The starting design was a 69-residue minibinder that laid its second and third helices against a helical surface of the target, a cyclic nucleotide-binding domain-containing protein from Gammaproteobacteria. All structures and binding outcomes described here were computed, not measured.

Target sequence: MSNQEIKGTDIKNTVLGKELSDDQCALLAGVCGQRYIPSGELLFAEGERSDTLYIIVEGKLAVTRDTGRGYPDTLHLLESGQLAGESGFLDGSPHSATLKAVGDTRVVTLDRVHLESLLIDHPILVYKVMRAIVRSVREIVRRMNRQHTELMTYINPNFGRF

Starting design: SRPRTEGERRFEALVEELRERAERGEAPYMPMLYALAAWPRDVVLRPMPEGAKDAVARDFLRLFEEILE

In silico complex, binder last:
């Protein structure tokens, strides 16, 4: 599937772009890619490794886990503007859940090494992106405190069952 | 080398606290929180302009304190 370059406006309307100037969004977009995932197809599977952060710009992703009973269990639904793959992006751990497109879905991709390439010349931009990631994880932790532990297997493969 | 600011020192202490809590197995998400905090430590301490380090460190300290309580 070919990647088309993304624009700063694709970043602006996401959790990453909330506090970025238009110039910062354009700069970040320059180090990002995108993927189109047809409905029912996977962004990634449980157990895969990636240092890529994904941001939904259109569509939805179902977070699912193999229960060992021949049918996956949907843990959570991620919507436009939300992040996926934070754990692998942060520490390289394998994905603890499978993400499947619900409807035709488009995501922005940000590889950790590409974000880190901006540290010297654009430290404020990197700082703001890191803030957005921290906020996303905070919301997941808060949701876990209100819900069953099974949601955390998406973030940390050692969480809950492990 | 110059002394670290109060914000930097406090954030470093938080990062070390998270590491210790993760090693103790205090909560299943604790290793993730430590990894998440350790990364901005490098941003604050090494590449960030000196004039911004205290404010950025204090901002991250606040964000992590909100997660923990």
């Amino acid at each position: 599937m070919s990647n088309q370059e993304i624009k700063g406006t694709d970043i602006k309307n996401t959790v990453l772009g909330k506090e970025l100037s238009d110039d910062q969004c354009a700069l970040l977009a320059g180090v990002c890619g995108q993927r189109y995932i047809p409905s029912g197809e996977l962004l990634f599977a449980e157990g895969e490794r990636s240092d890529t952060l994904y941001i939904i710009v259109e569509g939805k992703l179902a977070v699912t886990r193999d229960t060992g009973r021949g049918y996956p269990d949907t843990l959570h639904l991620l919507e436009s503007g939300q992040l996926a793959g934070e754990s692998g992006f942060l520490d390289g751990s394998p994905h603890s859940a499978t993400l499947k497109a619900v409807g035709d879905t488009r995501v922005v991709t940000l590889d950790r090494v590409h974000l880190e390439s901006l540290l010297i010349d654009h430290p404020i931009l990197v700082y703001k992106v890191m803030r957005a990631i921290v906020r996303s994880v905070r919301e997941i932790v808060r949701r876990m405190n209100r819900q069953h532990t099974e949601l955390m297997t998406y973030i940390n493969p050692n969480f809950g069952r492990f | 080398s110059r002394p670290r600011t109060e914000g930097e020192r406090r954030f470093e202490a938080l990062v070390e606290e998270l590491r210790e809590r993760a090693e103790r197995g205090e909560a299943p998400y604790m290793p993730m929180l430590y990894a998440l905090a350790a990364w901005p430590r490098d941003v604050v301490l090494r590449p960030m302009p000196e004039g911004a380090k205290d404010a950025v460190a204090r901002d991250f300290l606040r964000l992590f304190e909100e997660i923990l309580e």

From binder helix 2, L36 and W39 reached into a hydrophobic patch that included target F89, L90, M130, V134 and V137, while Y29 rested on target V141 and M144. Helix 3 added the nonpolar V56, F60, L63, F64 and I67, and its D59 and E66 formed salt bridges with target R131 and R138, respectively. Each candidate was compared with the baseline, the best design up to that point.

## Candidate 1: position 46

The swap was R to P at position 46, a loop residue with no steady target contact. Predicted affinity fell sharply, and the binder could not be placed confidently on the target. Proline restricts the backbone and may have disturbed the loop in this sequence, but the contacts offered no explanation.

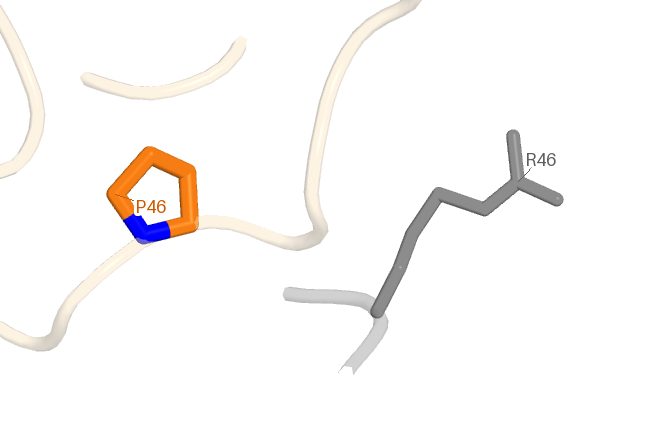
R to P at position 46, overlaid on the earlier pose, with the old side chain gray, the new one orange and no target residue (otherwise blue) near enough to draw. In every panel, a dashed line is a polar contact in that particular model; some don't hold up in repeat predictions, and the text doesn't count them.

## Candidate 2: position 36

In helix 2, L to W at position 36 replaced a leucine lying against target L90, V134 and V137. This was expected to hurt. The tryptophan lost V134, while binder W39 and V43 lost target L115 and M130, respectively. The large ring probably fitted poorly and shifted its neighbours.

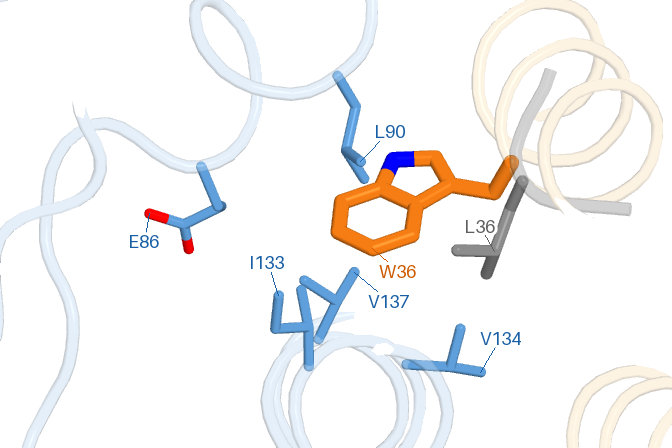
L to W at position 36, with target E86, L90, I133, V134 and V137.

## Candidate 3: position 66

E to D at position 66 shortened the helix 3 side chain paired with target R138. Predicted affinity held about level, and the starting design remained the baseline. Aspartate made the same salt bridge, suggesting that either length could deliver the charge.

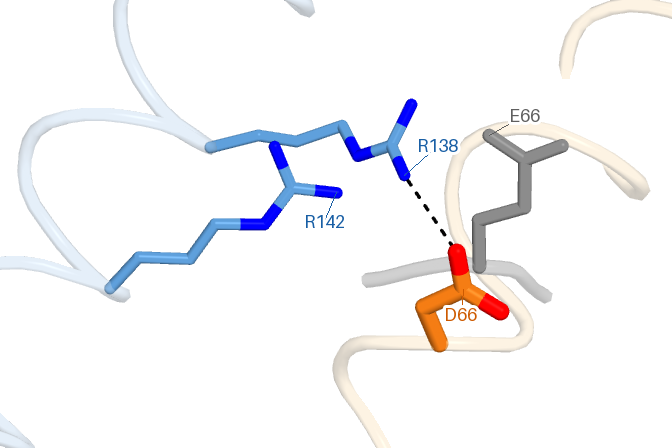
E to D at position 66, with target R138 and R142.

## Candidate 4: position 40

P to M at position 40 replaced a helix 2 proline that only grazed target M130. The modelled interaction got stronger, and this candidate became the baseline. Methionine settled against target M130 and V134. Nearby, binder M32 gained target I140 and binder A35 gained target L90, although some other contacts lapsed. The flexible, nonpolar chain probably filled the patch better, and removing a proline may also have steadied the helix.

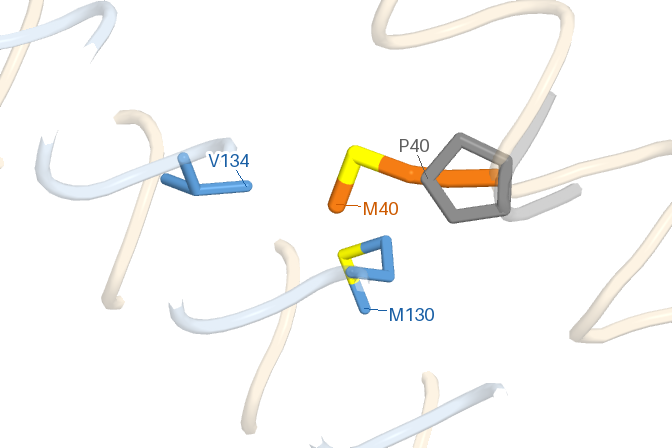
P to M at position 40, with target M130 and V134.

## Candidate 5: position 67

In helix 3, I to E at position 67 changed a residue resting on target R138 and V141. The swap was computed to be strongly unfavorable, and no reliable binding arrangement emerged. Despite the nearby arginine, this spot likely needed nonpolar surface to cover the valine and the arginine's hydrocarbon stem.

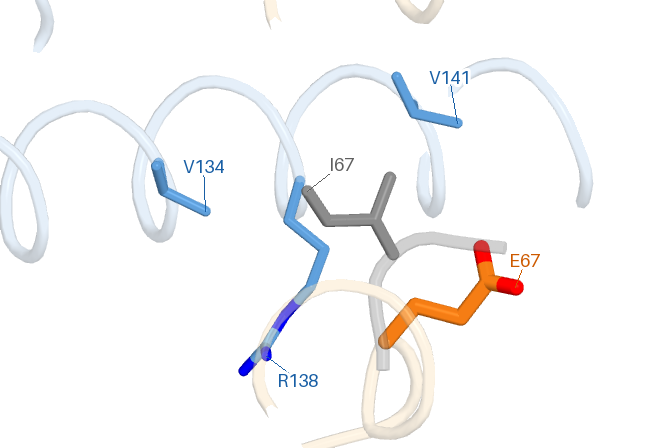
I to E at position 67, with target V134, R138 and V141.

## Candidate 6: position 42

D to E at position 42 lengthened a helix 2 residue that had no consistent partner on the target. The modelled interaction was essentially unchanged, so the baseline stood. Glutamate found no partner either, as seemed reasonable for a conservative swap outside the interface.

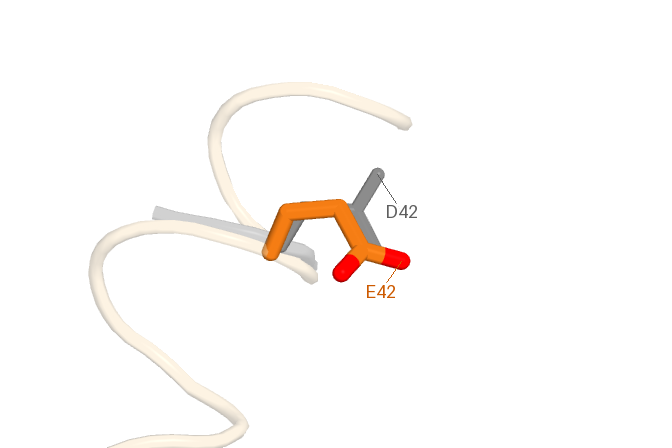
D to E at position 42, with no target residue close enough to draw.

## Candidate 7: position 32

M to Y at position 32 replaced a helix 2 methionine that touched target V137 and I140 in the baseline. Predicted affinity fell steeply. Tyrosine instead met target S87 and hydrogen-bonded to S96. The new bond apparently could not compensate for giving up an adaptable hydrophobic contact.

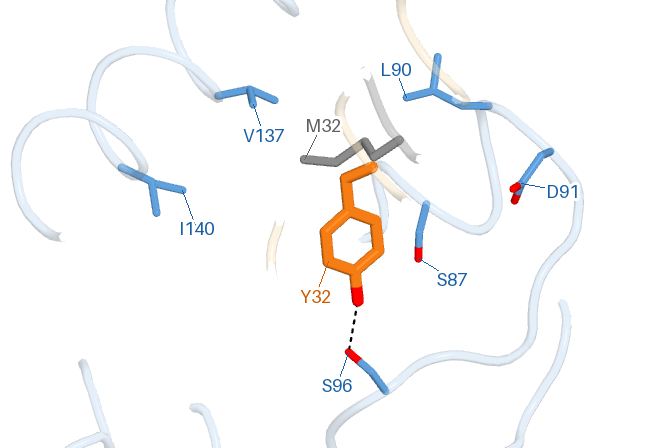
M to Y at position 32, with target S87, L90, D91, S96, V137 and I140.

## Candidate 8: position 32

M to Q at position 32 exchanged that same methionine, beside target V137 and I140, for a polar residue of similar size. The modelled interaction got much weaker. Glutamine left both residues for target S87. Taken with the tyrosine result, this suggested that nonpolar character mattered here, beyond size alone.

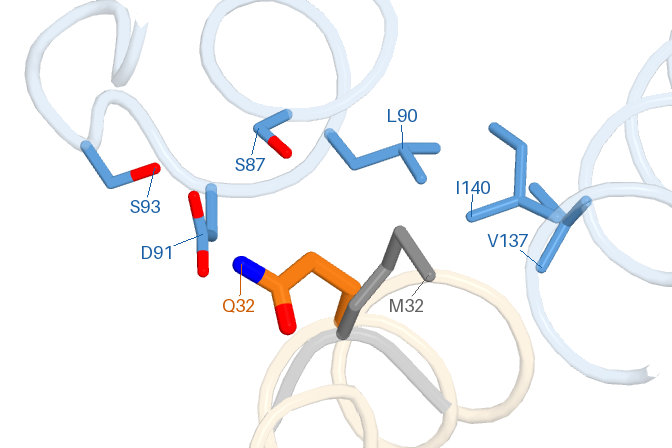
M to Q at position 32, with target S87, L90, D91, S93, V137 and I140.

## Candidate 9: position 31

P to S at position 31 altered a helix 2 residue that just brushed target D91. The swap was computed to be roughly neutral and was not kept. Serine made the same marginal contact, so removing a helical proline did not seem to be a benefit in itself.

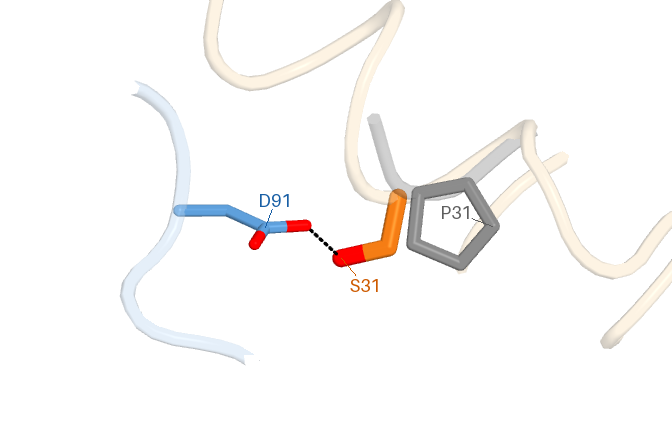
P to S at position 31, with target D91.

## Candidate 10: position 44

V to W at position 44 enlarged a helix 2 side chain lying on target Y127 and M130. Predicted affinity hardly moved, and valine stayed. Tryptophan kept those partners and extended to target L119, P123 and V126. The contacts did not explain why this broader coverage brought no gain.

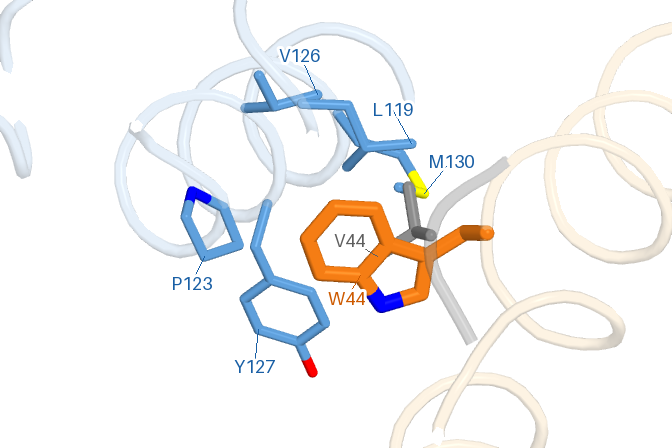
V to W at position 44, with target L119, P123, V126, Y127 and M130.

## Candidate 11: position 60

F to Y at position 60 added a hydroxyl to a helix 3 ring nestled against target Y127 and M130. This was expected to hurt badly. Tyrosine retained Y127 but lost M130, and binder W39 lost target I133. The hydroxyl may have been costly to bury in nonpolar surroundings, displacing the ring.

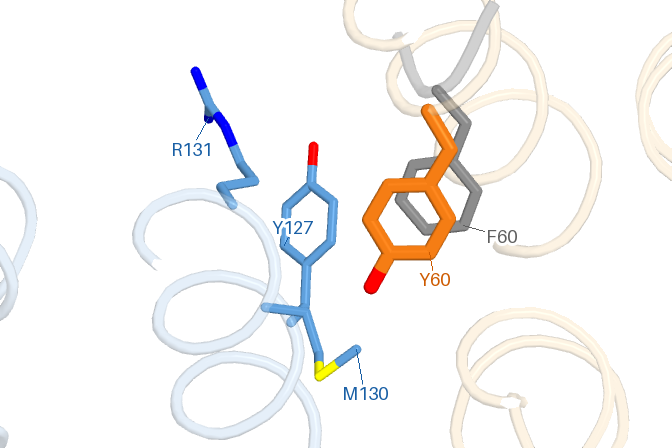
F to Y at position 60, with target Y127, M130 and R131.

## Candidate 12: position 59

D to Y at position 59 replaced the helix 3 aspartate that hydrogen-bonded to target Y127 and formed a salt bridge with R131. A large fall in predicted affinity followed. Tyrosine lay along R131 and hydrogen-bonded to it, but the charge pair and the bond to Y127 were gone, and binder F60 also lost Y127. The compact carboxylate probably secured both target residues in a way a neutral ring could not.

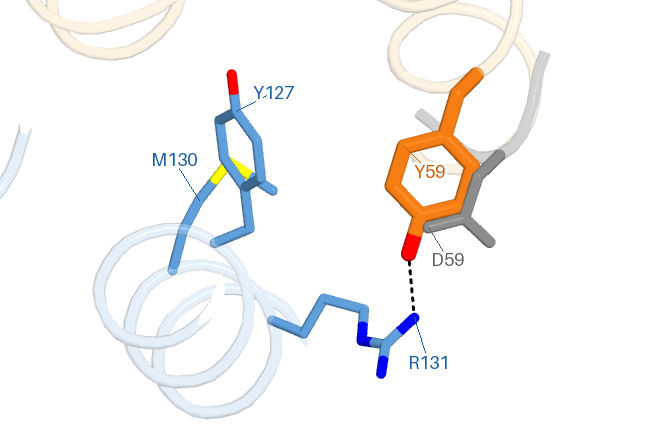
D to Y at position 59, with target Y127, M130 and R131.

## Candidate 13: position 46

R to P at position 46 was made in the baseline carrying M40, where the loop arginine had no lasting target contact. Predicted affinity rose, and this candidate became the baseline. Proline made no steady contact itself, but binder M48 reached target P123 and binder W39 leaned on target E116. Binder M32 traded target V137 and I140 for the similarly nonpolar L90.

A stiffer loop may have adjusted how the binder sat. The same swap had been computed to be very unfavorable in the starting design, which differed only at position 40, so its effect evidently depended on that residue.

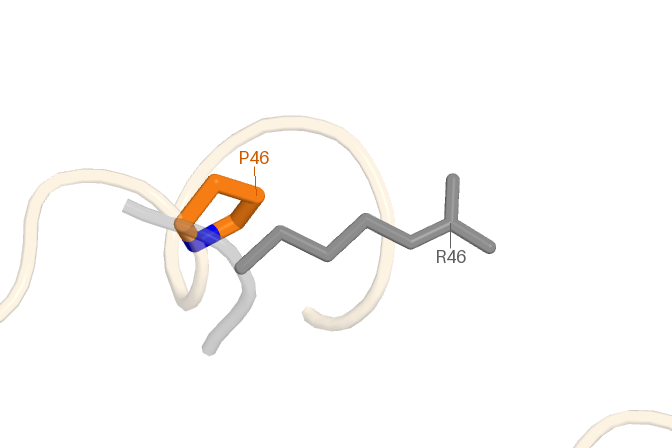
R to P at position 46, with no target residue within drawing range.

## Candidate 14: position 62

R to A at position 62 removed a helix 3 positive charge sitting close to that of target R131. The modelled interaction became far weaker. Alanine made no steady contact, binder M40 lost target V134, and binder L63 lost target R131. Relieving repulsion would ordinarily help, so the arginine may have had a structural role that its contacts did not reveal.

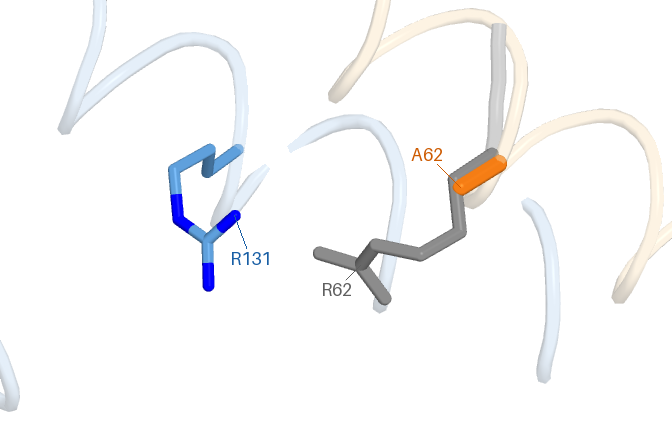
R to A at position 62, with target R131.

## Candidate 15: position 33

L to Y at position 33 changed a helix 2 leucine in only light contact with target V137 and V141. The result was computed to be highly unfavorable. Tyrosine pressed against both valines, but binder M40 and I67 lost target V134 and V141, respectively. The ring may have acted as a wedge, gaining contact at its neighbours' expense.

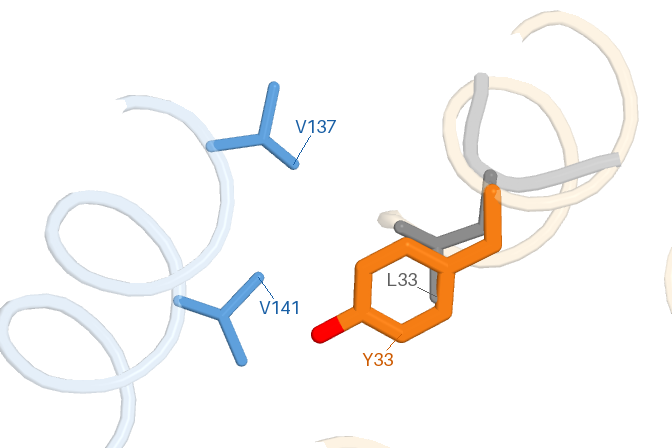
L to Y at position 33, with target V137 and V141.

## Candidate 16: position 47

In the loop, P to Y at position 47 replaced a proline resting on target L119. Predicted affinity fell. Tyrosine touched both L119 and I120, and other contacts formed elsewhere, but binder M40 lost target V134. The proline's hold on the loop's shape was possibly worth more than the added surface.

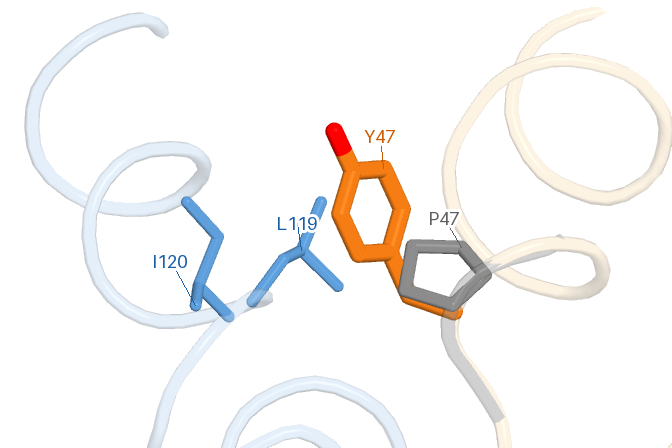
P to Y at position 47, with target L119 and I120.

## What this target wants from a binder

The best design was candidate 13, which combined P to M at position 40 with R to P at position 46. Its predicted affinity was far above that of the start, and its interface was modelled with confidence.

Final design: SRPRTEGERRFEALVEELRERAERGEAPYMPMLYALAAWMRDVVLPPMPEGAKDAVARDFLRLFEEILE

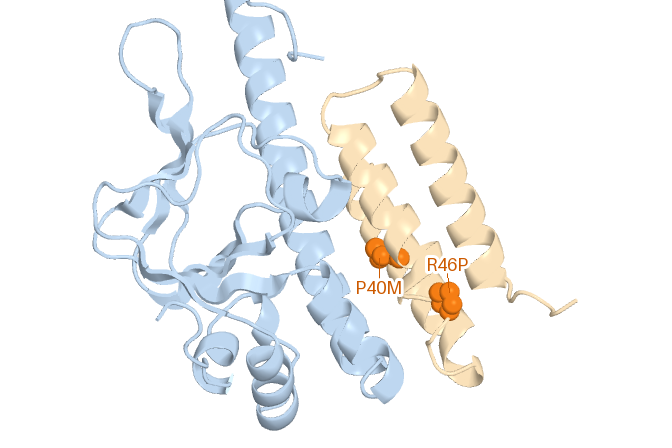
The final complex, with the target pale blue, the binder pale orange and the side chains that differ from the start as orange spheres.

The predictions favored a closely fitted nonpolar core over target L90, Y127, M130, V134, V137 and V141. On the binder, that meant flexible methionines at 32 and 40, leucine at 36, phenylalanine at 60 and isoleucine at 67. The aromatic Y29 and W39 made broad contacts and hydrogen-bonded to target N145 and E116, respectively, though neither was varied.

Around the core, the favored designs had aspartate at 59 for target Y127 and R131, while either acidic residue at 66 served for target R138. The predictions also preferred arginine to alanine at 62, proline to tyrosine at 47, and proline at 46 once M40 was present.

They disfavored polar or charged groups at 32, 60 and 67, bulky rings at 33 and 36, and a neutral ring in place of the acid at 59. Reaching more of the target did not by itself raise predicted affinity, and larger side chains often dislodged contacts already in place.